# Side-chain replacements in a minibinder against PA4753

The target is the probable RNA-binding protein PA4753 from Gammaproteobacteria.

Target sequence: MALTQEQKKQFKSIGHHLKPVLIVAENGLTEGVLAELERALNDHELIKVKLALAERDDRRALLDELCAQSRSDLVQSIGKMALVYRKNPKPNKNLSNISRFAGI

Starting binder: NHEEEEEEEEGEADPDYFMRYIRFLMREAGGGNAEEIVAMQLIEYMDEEFLERQIRRMRRRGSARNLRYARFLEWVLRLMRRMAQ

The two are predicted to dock like this:
């Protein structure tokens, strides 16, 4: 299940091109946030999220819970942003960031 | 107490990656005001503690490239602090 170092390197390179598609704030992982997160991971597989909490420890706790509940893997954190990945066995090639940025 | 927390955070971008990210943002912005555009983006997505850790890591490494980026980030921090007042 764990990402290989080669996958992380590839995904980090793709990450340069991504903007956050989801902002998670003080209300945390609400039903609406989780639904949007599920849709984004299914569509794009690799996404960037913004953790709009002031305290670093709060952002890390939220990130850990986000990955656990969405069954995604943390690729990298950068300040308030995190890059997370979940493979879709039948991805839409037009939406998946893995497909869209293949070969970069 | 910041001393133990300043060294690193698991999964956090390392200085080499962060410098490449900044370079990418500079190229994307283009033009004579690219540094200002990138600074505003960094203020949006980063926090002071993260930037301070990156600066310390870059200064510890000490190459000309690392020091150039550290100076840029120190300027971003000054902007960030001024905007907070």
């Amino acid at each position: 299940m764990a990402l290989t170092q080669e996958q992380k390197k590839q995904f980090k390179s793709i990450g340069h091109h991504l903007k956050p598609v989801l902002i998670v704030a003080e209300n945390g992982l609400t039903e609406g946030v989780l639904a949007e997160l599920e849709r984004a991971l299914n569509d794009h597989e690799l996404i960037k999220v913004k953790l709009a909490l002031a305290e670093r420890d709060d952002r890390r706790a939220l990130l850990d819970e986000l990955c656990a509940q969405s069954r995604s893997d943390l690729v990298q954190s950068i300040g308030k942003m995190a890059l997370v990945y979940r493979k879709n066995p039948k991805p839409n090639k037009n939406l998946s960031n893995i497909s869209r940025f293949a070969g970069i | 107490n910041h001393e133990e927390e300043e060294e690193e955070e698991e999964g956090e971008a390392d200085p080499d990656y962060f410098m490449r990210y900044i370079r990418f943002l500079m190229r994307e912005a283009g033009g004579g005001n690219a540094e200002e555009i990138v600074a505003m983006q960094l203020i949006e997505y980063m926090d002071e503690e993260f930037l301070e850790r990156q600066i310390r890591r870059m200064r510890r490494r000490g190459s000309a490239r690392n020091l150039r980026y550290a100076r840029f980030l120190e300027w971003v921090l000054r902007l960030m602090r001024r905007m907070a007042q």

Every structure and effect described here is computed rather than measured.

## Round 1: F50Y

The F50Y variant is predicted to engage the target far less strongly than the template, meaning the best design so far. In the binder's third helix, F50 rests against target I78 and G79. With tyrosine, the binder cannot be placed reliably, perhaps because this spot cannot accommodate an added hydroxyl. F50 stays.

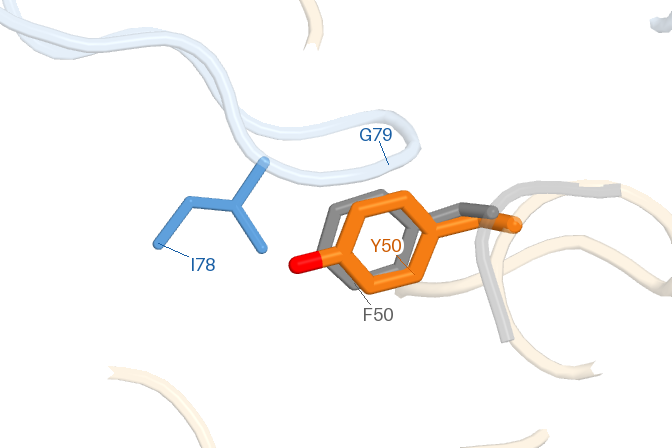
F50Y beside target I78 and G79, with the old side chain gray, the new one orange and target residues blue. Dashes in these pictures mark polar contacts in a single prediction; the text follows the consensus of the predictions, so the two can differ.

## Round 2: D47Y

The binder is altered by D47Y, and its modelled grip loosens greatly. Binder loop residue D47 forms a salt bridge with target R59, whereas the variant has no dependable binding position. Losing the charge pair is a plausible cause, and aspartate is kept.

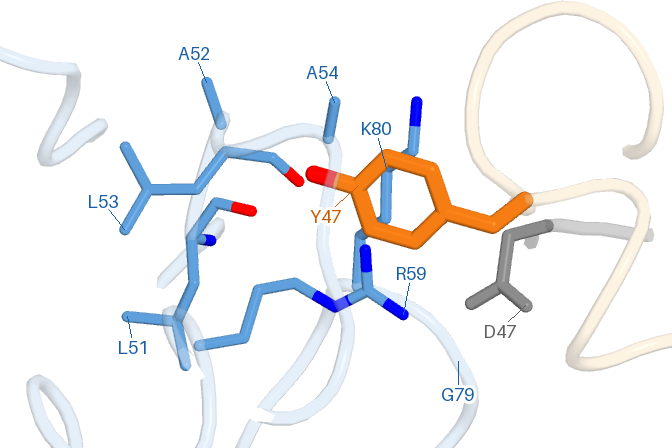
D47Y laid onto the earlier pose, near target residues including R59, G79 and K80.

## Round 3: E5A

With E5A, the binder is expected to bind about as tightly as before. Neither side chain at this loop position touches the target steadily, which may explain the tolerance. Binder E9 stops resting against target R56, at little apparent cost. The template is unchanged.

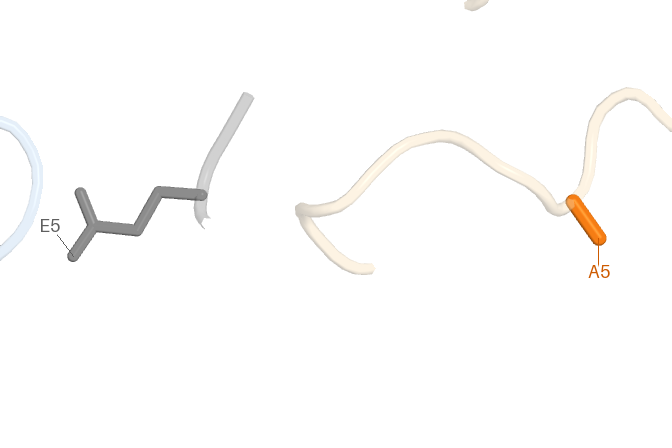
E5A, with the old binder laid onto the new pose and no target residue close enough to draw.

## Round 4: F18G and Y21Q

The complex bearing F18G and Y21Q is predicted to be far looser than the template's. In the binder's first helix, F18 meets target I78, while Y21 lies against target H16 and M81. Removing both rings leaves no trustworthy arrangement, probably through lost nonpolar packing, though their effects cannot be separated. Both replacements are dropped.

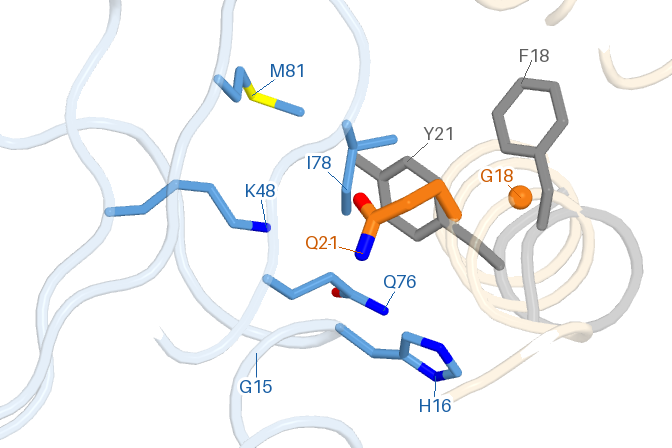
F18G and Y21Q laid onto the earlier pose, near target residues including H16, I78 and M81.

## Round 5: R53E

R53E brings a large predicted loss of affinity. R53, in the binder's third helix, lies against target R56 despite their shared positive charge. Glutamate offers an opposite charge, yet the variant's placement becomes uncertain. Arginines can stack their flat ends together, so packing may outweigh repulsion here. R53 remains.

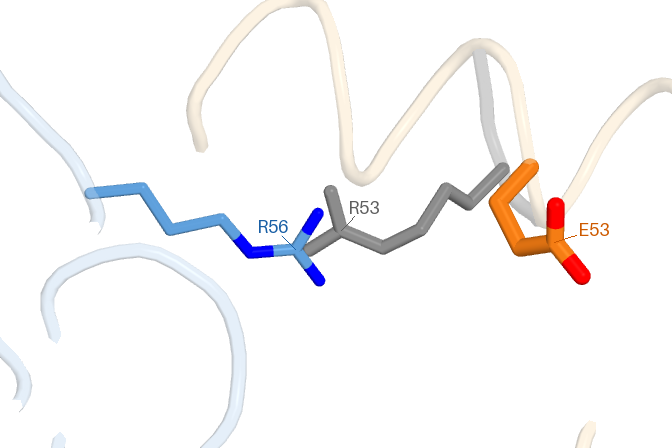
R53E beside target R56.

## Round 6: F24V

The model suggests that F24V leaves affinity higher than before. On the binder's first helix, valine touches target H16 and H17, as phenylalanine does. Binder R20 now reaches target H16, while binder Y17 loses hydrogen bonds to target H16 and Q76. The smaller side chain may let the helix settle better against the histidines. This variant becomes the template.

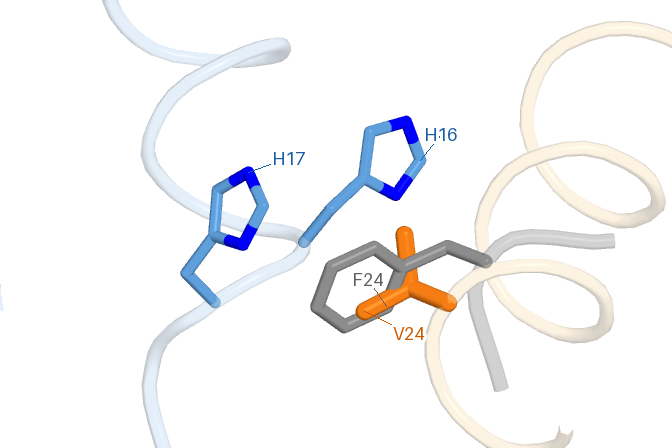
F24V beside target H16 and H17.

## Round 7: A13E and R20L

The variant with A13E and R20L is predicted to engage the target far less strongly. Binder loop residue A13 nestles against target Q76 and I78 and shares a backbone hydrogen bond with S77, while binder R20 touches target H16. No reliable complex emerges. Glutamate may crowd the target strand, but R20L could also contribute. Neither is kept.

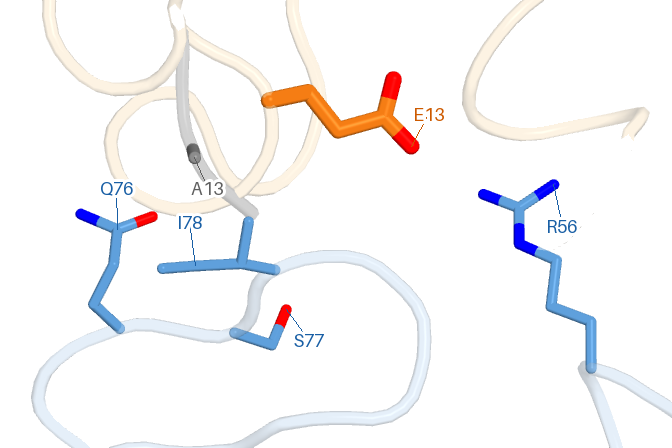
A13E laid onto the earlier pose, near target R56, Q76, S77 and I78.

## Round 8: D47T

Altering the binder by D47T greatly loosens its computed grip. Threonine lies against target K80, but the salt bridge to target R59 is gone. Both a small and a large neutral residue fare poorly here, suggesting that the negative charge matters. D47 stays.

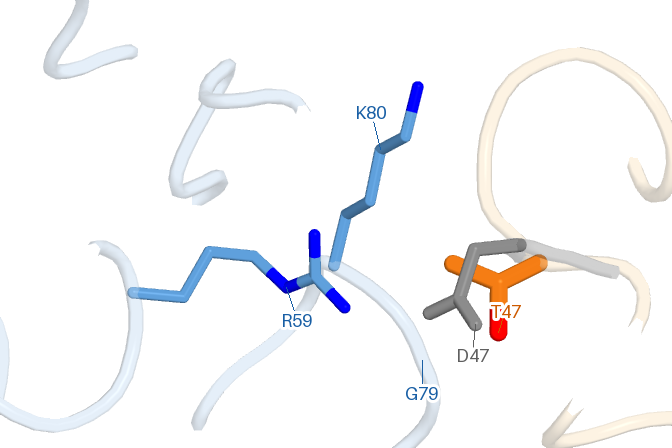
D47T with target R59, G79 and K80.

## Round 9: R53Y

With R53Y, the binder is expected to bind much less tightly. Tyrosine gives up arginine's contact with target R56 and finds no steady partner. Binder E49 gains a salt bridge to that target arginine, but a backbone hydrogen bond between binder E44 and target K50 disappears. A ring seems unable to reproduce the packing of R53, which is retained.

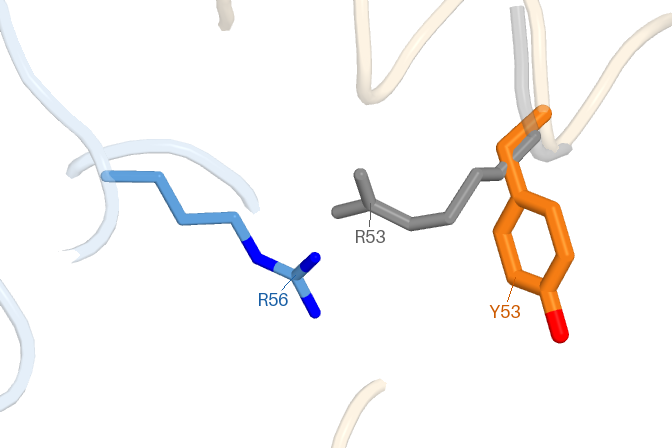
R53Y beside target R56.

## Round 10: Y17I and F50Y

The complex bearing Y17I and F50Y is modelled as far looser. Y17, in the binder's first helix, touches target K12, H16, Q76 and I78 and hydrogen-bonds to the K12 backbone, which an isoleucine side chain cannot do. The variant has no convincing placement. F50Y, beside target I78 and G79, is already damaging alone in round 1, so the cost of Y17I is unknown. Both are discarded.

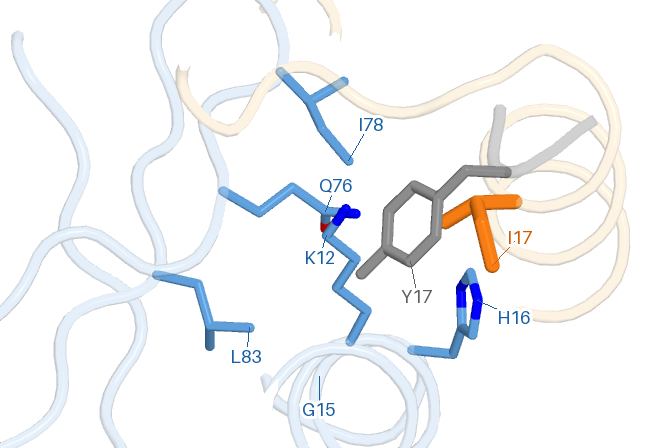
Y17I among target residues including K12, H16, Q76 and I78.

## Round 11: E12W

E12W gives a steep predicted drop in affinity. Binder loop residue E12 only grazes target R56, Q76 and S77, yet with tryptophan the binding position is unresolved. Such light contacts explain little, although attraction to target R56 may be lost. The template stands.

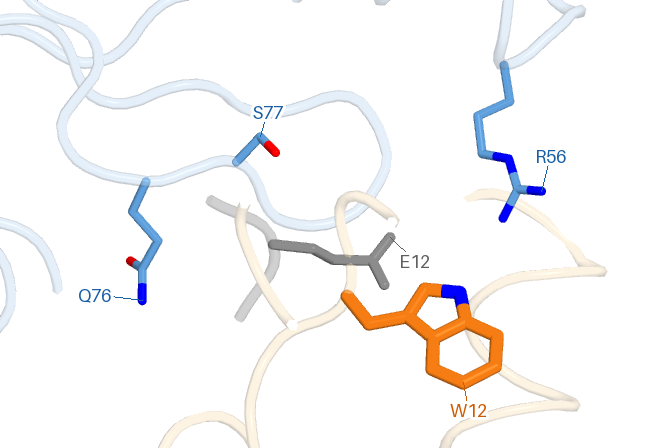
E12W near target R56, Q76 and S77.

## Round 12: E12N

The model suggests that E12N leaves affinity much lower. Asparagine merely brushes target S77. Binder A13, F18 and Y21 lose, respectively, the backbone bond to target S77 and packing against I78 and M81. New links from binder Y17 to target Q76 and binder E49 to target R56 do not compensate. E12 is kept, and its charge may help position the loop.

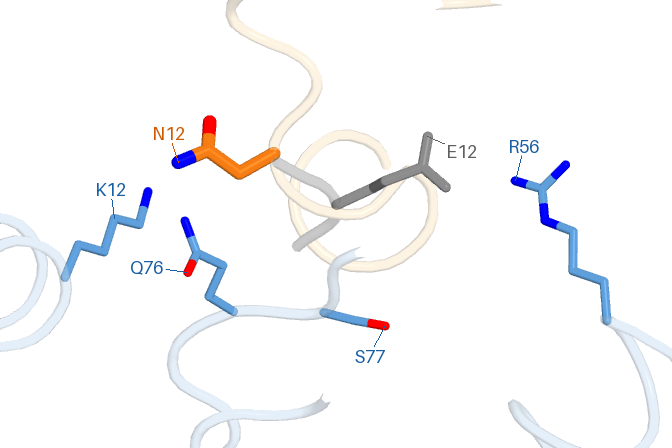
E12N near target K12, R56, Q76 and S77.

## Round 13: M46L and E49Q

The variant with M46L and E49Q is predicted to engage the target far more weakly. Leucine preserves the binder loop's contact with target I78, and glutamine in the third helix skims target R56 as glutamate does. Elsewhere, binder A13 loses its packing against target I78, and binder E44 its salt bridge to target K50. The harm may be indirect and cannot be assigned to either replacement. Neither carries forward.

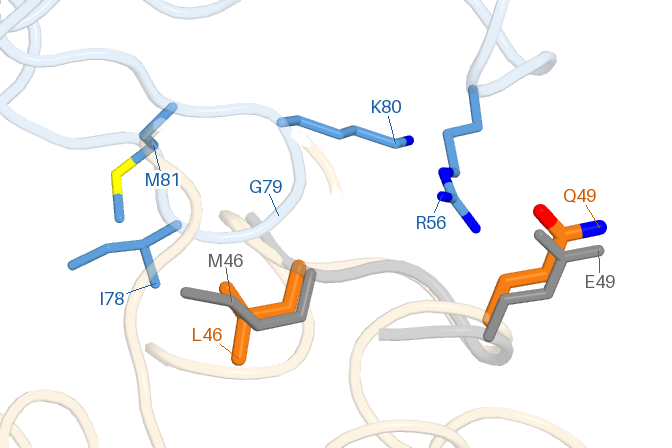
M46L and E49Q with target residues including R56 and I78.

## Round 14: A13S and Y45I

The binder is altered by A13S and Y45I, and its predicted grip slackens sharply. Y45, in the binder's second helix, contacts target P20, K50 and M81 and bonds backbone to backbone with K80. The variant cannot be positioned with confidence. Isoleucine may cover that patch poorly, or serine may disturb alanine's fit against target Q76 and I78. Both are set aside.

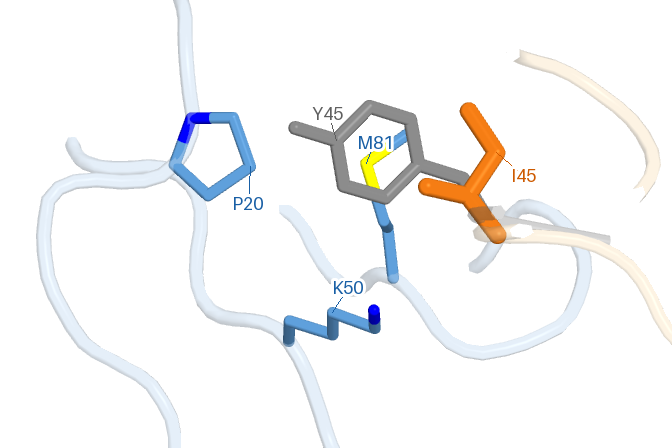
Y45I beside target P20, K50 and M81.

## Round 15: D14G

With D14G, the binder is expected to bind more tightly. Neither residue at this loop position contacts the target steadily, but binder Y17 regains its hydrogen bond to target Q76. Glycine allows unusual backbone angles and may ease the turn into the first helix. D14G joins the template.

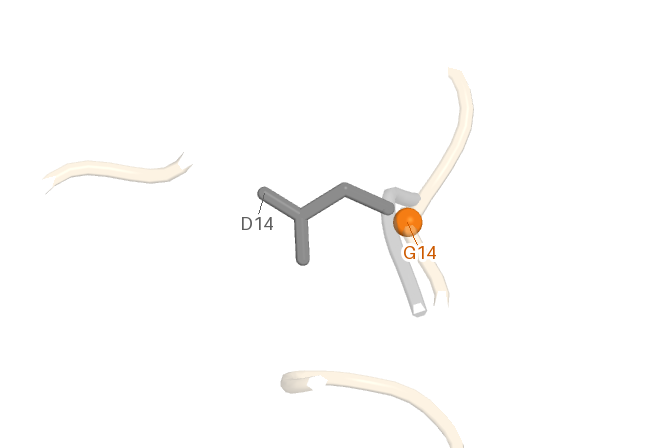
D14G, with no target residue close enough to draw.

## Round 16: E9W and R20E

The complex bearing E9W and R20E is predicted to be tighter than the template's. Binder loop residue E9 touches and forms a salt bridge with target R56, whereas W9 lies against target R60, L63 and S77, plausibly burying more nonpolar surface. Binder E20 keeps arginine's contact with target H16, and binder E28 gains a hydrogen bond to target H17. Hydrogen bonds from binder E10 to target R60 and binder Y17 to target Q76 disappear. Both replacements enter the template, and neither can be credited alone.

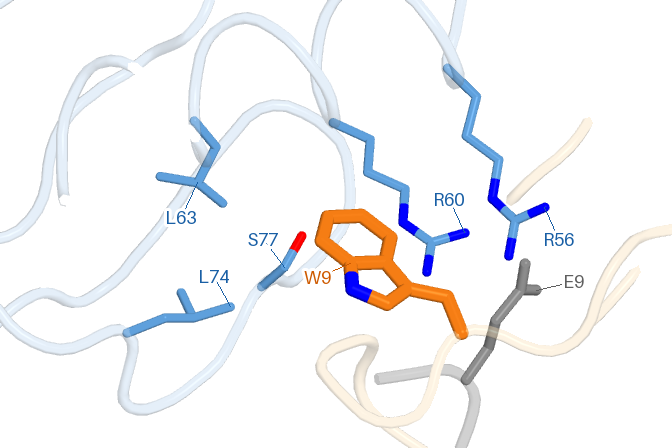
E9W among target R56, R60, L63, L74 and S77.

## The resulting design

The best design combines E9W, D14G, R20E and F24V and is predicted to bind far more tightly than the starting binder.

Final binder: NHEEEEEEWEGEAGPDYFMEYIRVLMREAGGGNAEEIVAMQLIEYMDEEFLERQIRRMRRRGSARNLRYARFLEWVLRLMRRMAQ

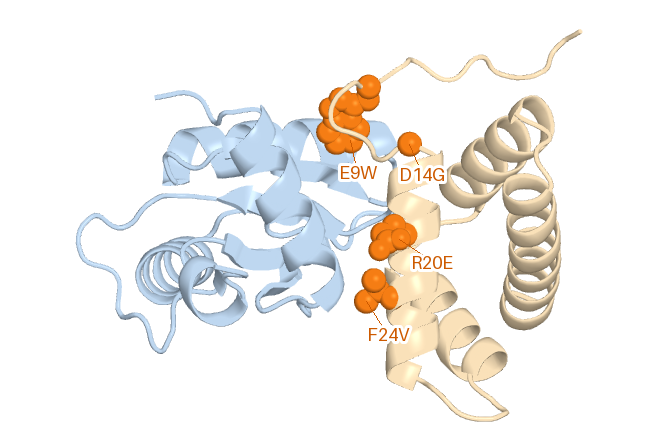
The final complex, with the target pale blue, the binder pale orange and the changed side chains as orange spheres.

## What this target wants from a binder

The predictions favor small binder residues, G11 and A13, pairing their backbones with target S77, while binder Y17, F18, Y21, M46 and F50 surround target I78 with aromatic and nonpolar surface. Binder Y45 extends that cover to target P20 and M81. Valine is preferred to phenylalanine at binder position 24, and glycine to aspartate at 14. Tryptophan at 9 and glutamate at 20 are favored as a pair.

Around this core, the favored design pairs acidic E12, E44 and D47 with target R56, K50 and R59, respectively. The predictions argue against neutral replacements at binder positions 12 and 47, a hydroxyl on F50, and removing the rings at 18 and 21 together. They also favor keeping binder R53 against target R56, even though charge alone would suggest replacing it.